Engineer: Which surface of the target does this nanobody cover?

Analyst: A largely hydrophobic face of strands, with neighbouring helices and a loop, on a DUF4252 domain-containing protein from Prevotellaceae. Every structure and binding outcome here is a computer prediction, not a measurement.

Engineer: The target sequence is: MLTMLPIWGCAQAQQGLNVGALFDGKVVTKAQMRDAEVVEVKVKGRALSKYNLDFYRSYGFQATPEQKAKVDEMVERDRQNAVSSETTRKDGGTTVILTMTPDGPVNRFLCYIAKHNGKRTTLNVVYMEGRVRNIGELRRLIK

The starting nanobody is: QVQLVESGGGLVQPGRSLRLSCAASGYNISFQIMAWYRQAPGKQRELVASILSPSSTDYADSVKGRFTISRDNGKNTVYLQMNSLKPEDTAVYYCNVFGSDYWGQGTQVTVSS

Co-folded model of the target and the binder:
Amino acid sequence: MLTMLPIWGCAQAQQGLNVGALFDGKVVTKAQMRDAEVVEVKVKGRALSKYNLDFYRSYGFQATPEQKAKVDEMVERDRQNAVSSETTRKDGGTTVILTMTPDGPVNRFLCYIAKHNGKRTTLNVVYMEGRVRNIGELRRLIK
Amino acid sequence: QVQLVESGGGLVQPGRSLRLSCAASGYNISFQIMAWYRQAPGKQRELVASILSPSSTDYADSVKGRFTISRDNGKNTVYLQMNSLKPEDTAVYYCNVFGSDYWGQGTQVTVSS
């Protein structure tokens, strides 16, 4: 690729991730936000030090089949660039944990949960950066 | 519809224990930082405890050693075990998705002799 690094949403720490498009409103439009019941969280800095994190971002919503397909594709593309991945299927849901290439001493993780919820699927995408040293801590969050 | 429902509050004597539960629906808490806040009459809402994972928790100084936050992601539920309760722990306790505007309705805890 000859182009320079993408610089959209320059306040966003998930640069270079395909799921960045979800965080940037490319899957759920403003007109769709109410029906999708979007829950967004973005935290950085000292509020996260007790979790060994420097950055934490979460996007949760009730996805239509079309929206889920878009997110699944984004996650799959990020999986192809991941150092490692784990997928767990149980109780009508799928959980994916991707270990992304570290940025120096900063570890990077992408977590994705899809669980059927009637006519929609509840999706949660979580991106974390910090000194969280292994996937074992995140794996305890899968049940 | 995203809902957080707290339960387990009540009236207890000082020195006793209570366990609060927060059941979430319409939202999967598995990788979320979840929190308990409390608000006493005439006071600002304050963070009591928060949890990402069993090894990544935070507590207000006033409750350290007495309260324990935990989670059961299979039940989509967060807990607050409150031991050695004191009158100053009297408050409405709220469950919250940390960093968001999503709150439960609250459960009243009253500690009095």
């Amino acid at each position: 690729m000859l182009t320079m690094l993408p610089i959209w949403g320059c306040a966003q720490a998930q640069q270079g991730l395909n799921v960045g498009a979800l965080f940037d409103g490319k899957v759920v439009t403003k007109a769709q936000m109410r029906d999708a019941e979007v829950v967004e969280v973005k935290v950085k800095g000292r509020a996260l030090s007790k979790y060994n994190l420097d950055f934490y971002r979460s996007y949760g919503f009730q996805a239509t089949p079309e929206q889920k397909a878009k997110v699944d594709e984004m996650v799959e593309r990020d999986r192809q660039n991941a150092v490692s991945s784990e997928t767990t299927r149980k109780d009508g849901g799928t959980t994916v944990i991707l270990t992304m290439t570290p940025d120096g001493p900063v570890n990077r993780f992408l977590c994705y949960i899809a669980k059927h919820n009637g006519k929609r699927t509840t999706l949660n995408v979580v991106y974390m950066e910090g000194r969280v040293r292994n996937i074992g801590e995140l794996r305890r969050l899968i049940k | 519809q995203v809902q957080l429902v707290e339960s387990g509050g009540g009236l207890v004597q000082p020195g006793r224990s209570l366990r609060l539960s927060c059941a979430a629906s319409g939202y999967n808490i598995s990788f979320q930082i979840m929190a308990w806040y409390r608000q006493a009459p005439g006071k600002q809402r304050e963070l009591v405890a928060s949890i990402l994972s069993p090894s990544s928790t935070d507590y207000a100084d006033s409750v350290k050693g007495r309260f324990t936050i935990s989670r059961d992601n299979g039940k989509n539920t967060v807990y607050l075990q409150m031991n050695s309760l004191k009158p100053e722990d009297t408050a409405v306790y709220y469950c919250n998705v940390f960093g968001s505007d999503y709150w439960g309705q609250g459960t009243q805890v009253t500690v009095s002799s």

Numbering runs sequentially along each chain, with no antibody scheme. How do they meet?

Analyst: The binder's Phe31, in CDR1, nestles among the target's Thr95, Ile97, Cys111, Ile113, Val126, Leu138 and Ile142. CDR2 gathers around target Tyr51, while CDR3 lies against target Val39 and Val43.

Engineer: Take that design as the template, which any better mutant replaces. What does P54R in CDR2 do?

Analyst: Predicted affinity holds steady, so the template stays. Pro54 has no consistent target contact. Arginine brings a positive charge near the target's Arg140, but its flexibility may let it avoid much repulsion.

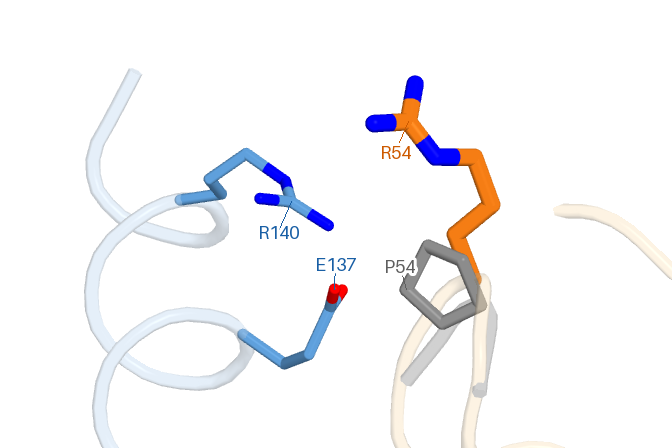
P54R near target Glu137 and Arg140, with the old side chain gray, the new one orange and target residues blue. These views use one predicted model apiece and draw its polar contacts as dashes; the text follows the consensus of the predictions, so the two can differ.

Engineer: What about S30F and F31L in CDR1, with S56I in CDR2?

Analyst: That mutant scores below the template. Phe30 gains packing on target Ile113 and Leu141, and Ile56 rests on target Tyr51 as serine does. Leu31, however, packs only on Cys111 of the target's pocket. The binder also loses Asn28's packing on Ile113 and Ile33's backbone hydrogen bond to target Tyr56. An underfilled pocket is the likely cause, though the swaps aren't separated.

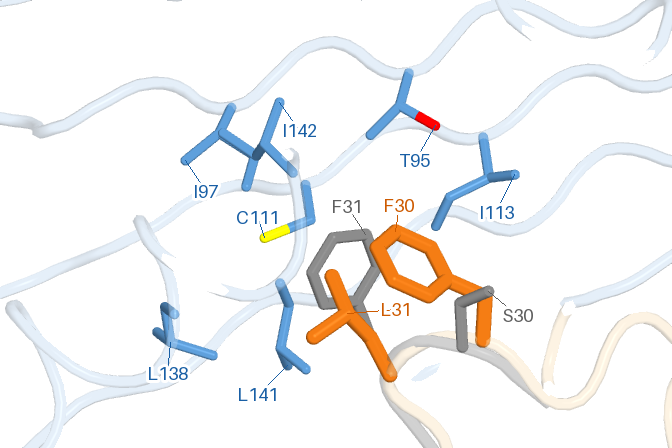
F31L and S30F with target Ile97, Cys111, Ile113, Leu138, Leu141 and Ile142.

Engineer: And F98N in CDR3?

Analyst: Predicted affinity falls sharply. Phe98 lies against target Val43, whereas asparagine merely grazes Val41. A small polar amide is probably a poor substitute for a ring on this greasy patch.

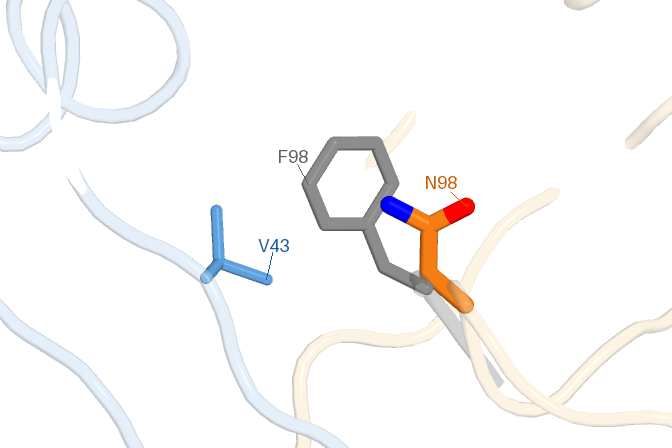
F98N beside target Val43.

Engineer: How does G99Q, next door, fare?

Analyst: It scores level with the template and isn't kept. Gly99 only brushes the target's Glu40, Val41 and Val43. Glutamine packs on Val43, and the binder's Ser53 gains a hydrogen bond to target Glu137, yet neither brings a clear benefit.

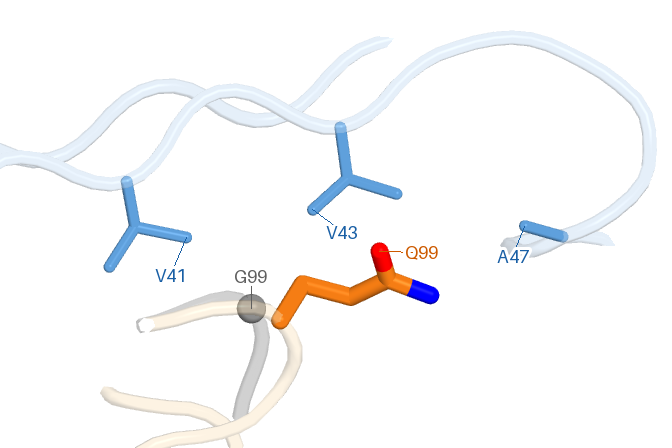
G99Q with target Val41, Val43 and Ala47.

Engineer: What happens with S50W in CDR2?

Analyst: It is a much poorer predicted binder. Ser50 hydrogen-bonds to target Tyr51, but with tryptophan the complex has no reliable placement, so its contacts can't be read. The ring may simply be too large.

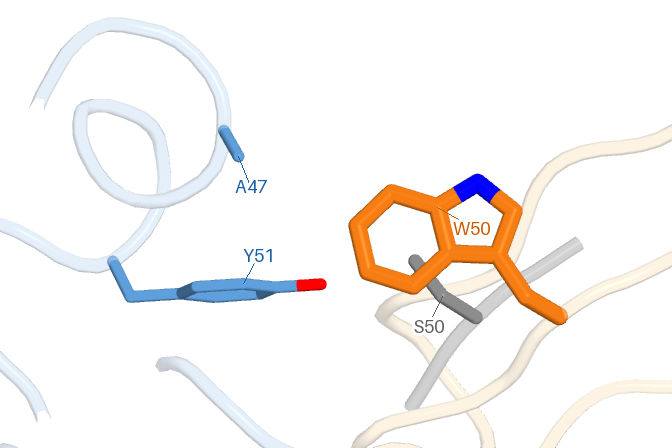
S50W near target Ala47 and Tyr51.

Engineer: And G26N in CDR1?

Analyst: Predicted affinity rises, making this mutant the template. The backbone hydrogen bond to target Gln62 survives, and the new amide adds one to target Asn117, which plausibly helps secure this polar edge. The binder's Ser53 also bonds to target Glu137.

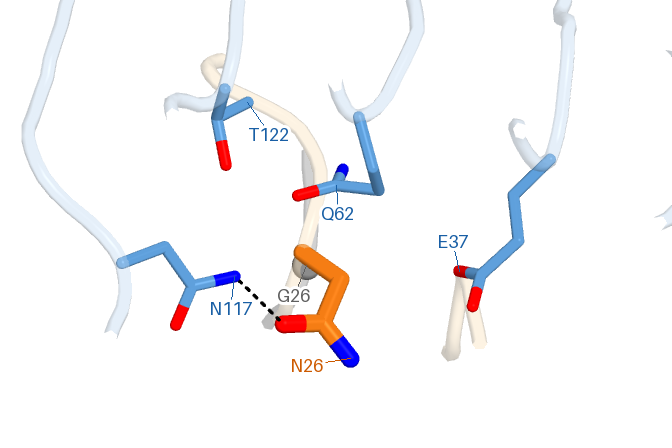
G26N among target Glu37, Gln62, Asn117 and Thr122.

Engineer: What do S50D, L52E and S53G do together in CDR2?

Analyst: They score below the template. Asp50 keeps the bond to target Tyr51 and forms a salt bridge with target Lys50. Glu52 pairs with target Arg133 and stays on Tyr51, but gives up leucine's packing on Met128. With Gly53 in place, the bonds from binder positions 53 and 55 to target Glu137 both disappear. The salt bridges apparently don't repay those losses, perhaps because charged groups are costly to strip of water.

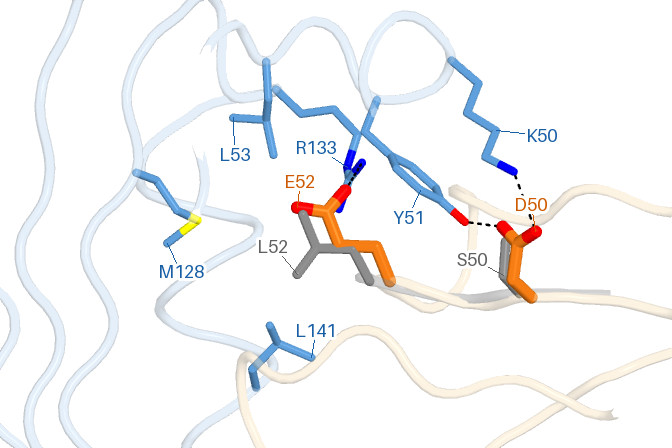
L52E and S50D with target Lys50, Tyr51, Met128 and Arg133.

Engineer: How about N26Y, back in CDR1?

Analyst: Predicted affinity is essentially unchanged, and Asn26 stays. Tyrosine retains the backbone bond to target Gln62 and packs on Asn117 instead of hydrogen-bonding to it, while the binder's Asn28 gains a bond to target Asn124. Either way of reaching Asn117 seems to serve.

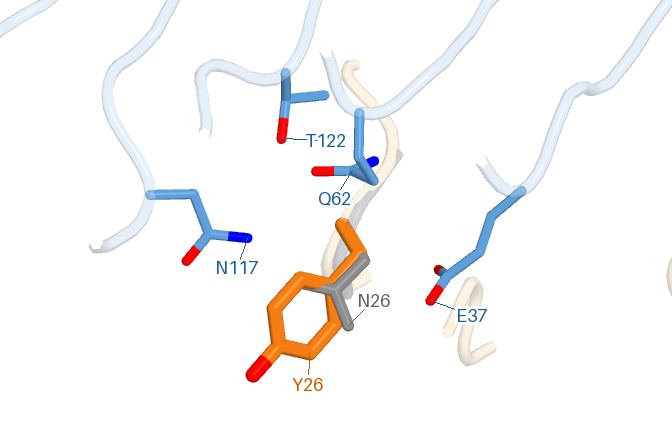
N26Y among target Glu37, Gln62, Asn117 and Thr122.

Engineer: And D58H in CDR2?

Analyst: It is neither a better nor a poorer predicted binder, so Asp58 remains. Histidine still leans on target Lys50 but loses aspartate's salt bridge, suggesting that this charge pair contributes little.

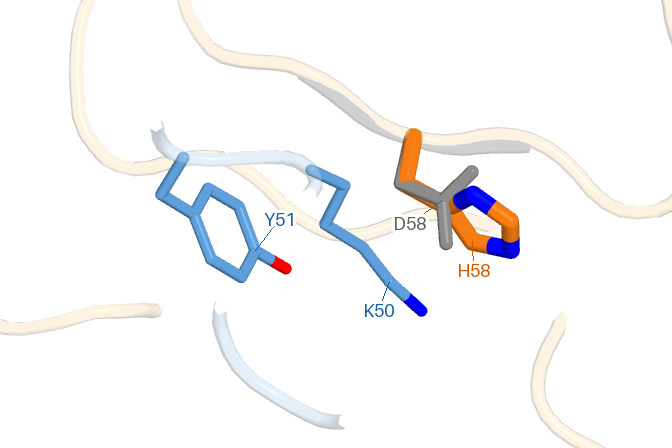
D58H beside target Lys50 and Tyr51.

Engineer: What about S50R and S53D in CDR2, plus G99D in CDR3?

Analyst: Predicted affinity falls. Arg50 loses the hydrogen bond to target Tyr51 and only skims it and Ala47. Asp53 packs on target Leu141, but puts a negative charge beside Glu137, formerly serine's bonding partner. Asp99, like glycine, makes only glancing contact. Repulsion and bulk are both plausible causes, and neither is isolated.

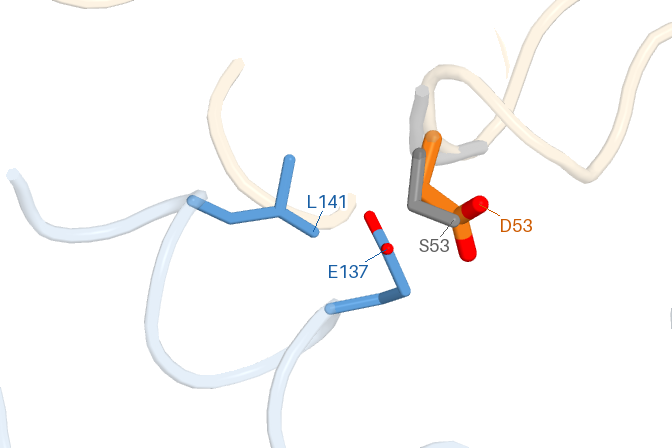
S53D with target Glu137 and Leu141.

Engineer: And N28S, L52F and G99D, one in each CDR?

Analyst: This mutant is a poorer predicted binder. Ser28 preserves asparagine's packing on target Ile113 and backbone bond to Asn124. Phe52 extends leucine's contacts with target Tyr51 and Met128 to Leu53 and Leu141, and Asp99 settles against target Val43. The contacts don't explain the drop, although a charge beside valine could be unfavorable.

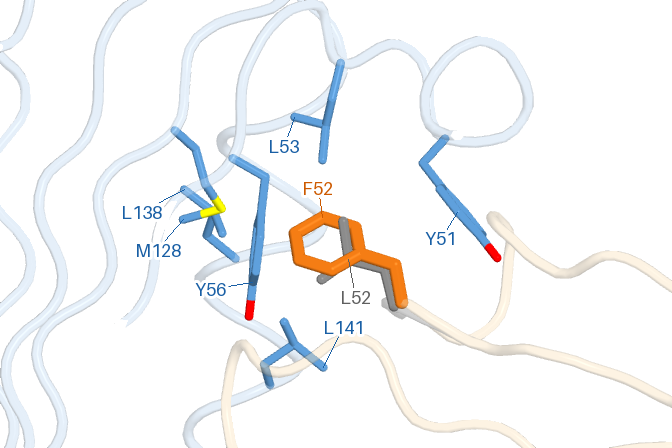
L52F with target Tyr51, Leu53, Met128 and Leu141.

Engineer: What does S50G do in CDR2?

Analyst: It scores above the template and takes its place. Glycine gives up the hydrogen bond to target Tyr51, and the binder's Ser53 loses its bond to Glu137. In return, the binder's Asp58 packs on Tyr51, and its Asn28 gains bonds to target Asn124 and the Thr122 backbone. Since every mutant with something larger than serine here does worse, room for Tyr51 may matter more than bonding to it.

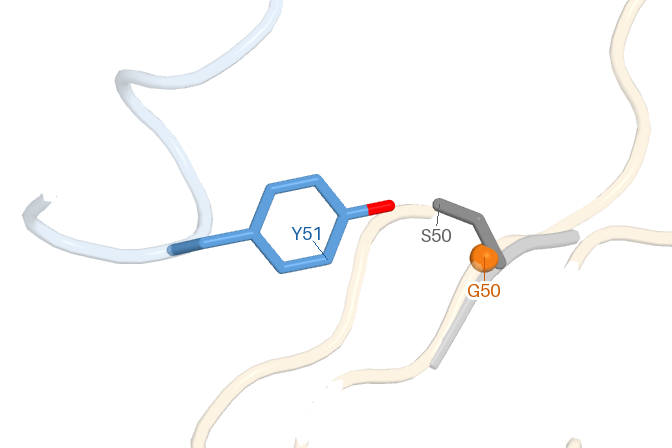
S50G beside target Tyr51.

Engineer: How do N28T, L52F and Y102M fare, again one per CDR?

Analyst: Predicted affinity rises, and all three enter the template. Leu52 at this point rests on target Tyr51 and Leu53; phenylalanine spans Tyr51, Met128, Leu138 and Leu141, a hydrophobic group well suited to a ring. Thr28 keeps the Ile113 packing and backbone bond to target Asn124, but drops asparagine's other bonds. Met102 stays on target Val39 without tyrosine's bond to the Val38 backbone.

Elsewhere in the binder, Val2 packs on target Glu37 and Ser53 regains Glu137, while Ile33 loses its backbone bond to target Tyr56. Broader packing may explain the gain, but L52F also appears in a poorer mutant, so it can't take the credit alone.

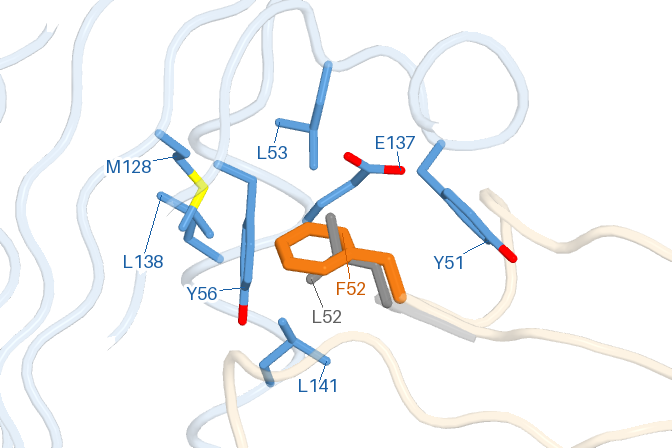
L52F with target Tyr51, Met128, Leu138 and Leu141.

Engineer: What about G50W in CDR2, with V97A and S100T in CDR3?

Analyst: That mutant scores far below the template. Trp50 presses on target Ala47 and Tyr51, while the binder's Phe98 loses its contact with Ala47. Ala97 loses valine's faint touch on target Val41, Thr100 firms up serine's contact with Val39, and the binder's Gln32 gains a bond to target Asn124. Crowding by tryptophan is the leading suspect, given the result of S50W alone.

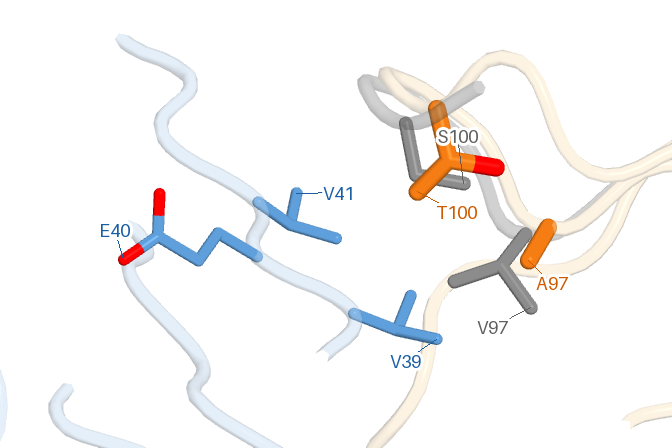
S100T and V97A with target Val39, Glu40 and Val41.

Engineer: And T57I in CDR2?

Analyst: Predicted affinity hardly moves, so the template stands. Both side chains only graze target Lys50 and Tyr51, seemingly leaving the extra hydrophobic surface little to cover.

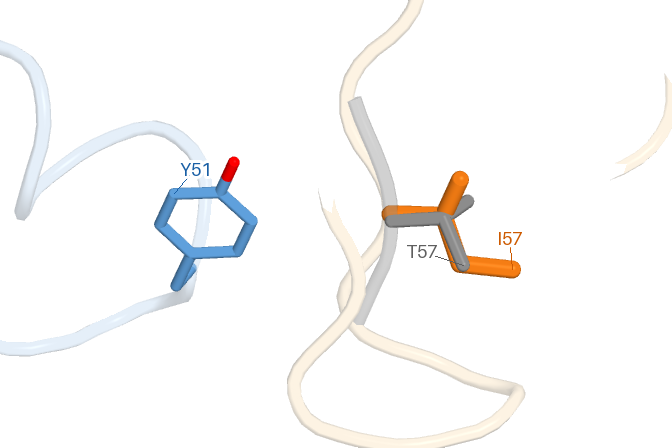
T57I near target Tyr51.

Engineer: How does G99R in CDR3 compare?

Analyst: It scores on a par with the template and isn't adopted. Arginine packs on target Val43, which glycine only brushes, but the binder's Phe98 loses its packing on Val43 and Ala47. One contact may be standing in for the other.

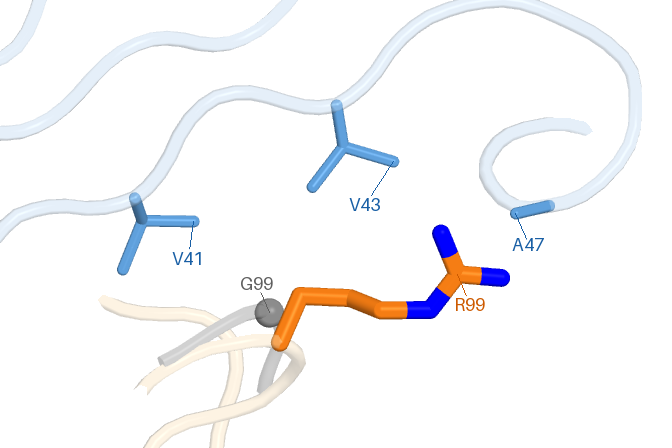
G99R with target Val41, Val43 and Ala47.

Engineer: And T57N in CDR2?

Analyst: It is an equivalent predicted binder, and Thr57 stays. Asparagine also just skims target Lys50 and Tyr51. With polar and hydrophobic swaps both neutral, this position looks peripheral.

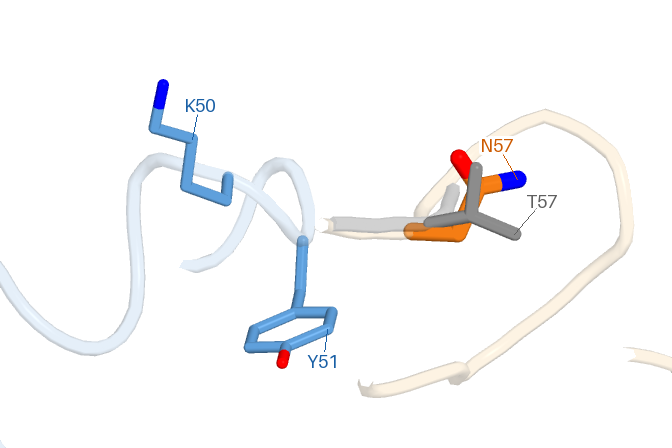
T57N near target Lys50 and Tyr51.

Engineer: Which design is best overall?

Analyst: The one carrying G26N, N28T, S50G, L52F and Y102M. It is a far better predicted binder than the start, with a confidently modelled interface.

Its sequence is: QVQLVESGGGLVQPGRSLRLSCAASNYTISFQIMAWYRQAPGKQRELVAGIFSPSSTDYADSVKGRFTISRDNGKNTVYLQMNSLKPEDTAVYYCNVFGSDMWGQGTQVTVSS

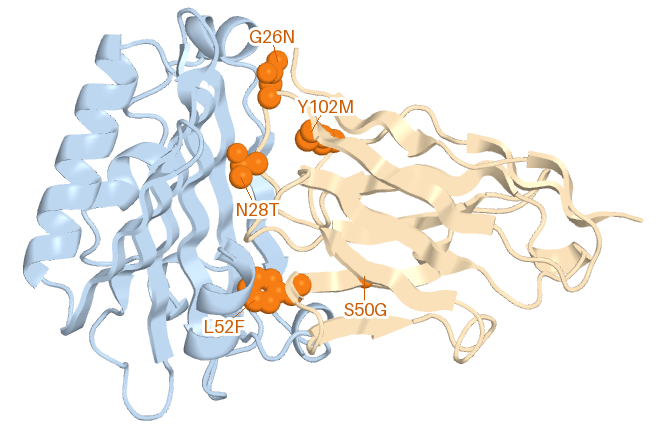
The final complex, with the target pale blue, the binder pale orange and side chains that differ from the start as orange spheres.

Engineer: So what does this target want from a binder?

Analyst: The predictions favor aromatic rings on its hydrophobic patches: Phe31 in the pocket around target Ile97, Cys111 and Ile113, and Phe98 on target Val43 and Ala47. Phe52 fits between target Tyr51, Met128 and Leu141, though its support comes only in combination. They also favor glycine at binder position 50, asparagine or tyrosine at 26 reaching target Asn117, and small polar residues at 53, 55 and 56 facing target Glu137. The binder's Gln32 bonds to target Tyr56 and Ser58, but is never varied.

Binder positions 54, 57, 58 and 99 tolerate the single swaps tried, and added salt bridges show no clear advantage. The predictions argue against bulk at 50 and a small polar residue at 98 and, less certainly, against shrinking Phe31 or placing acids at 52 and 53.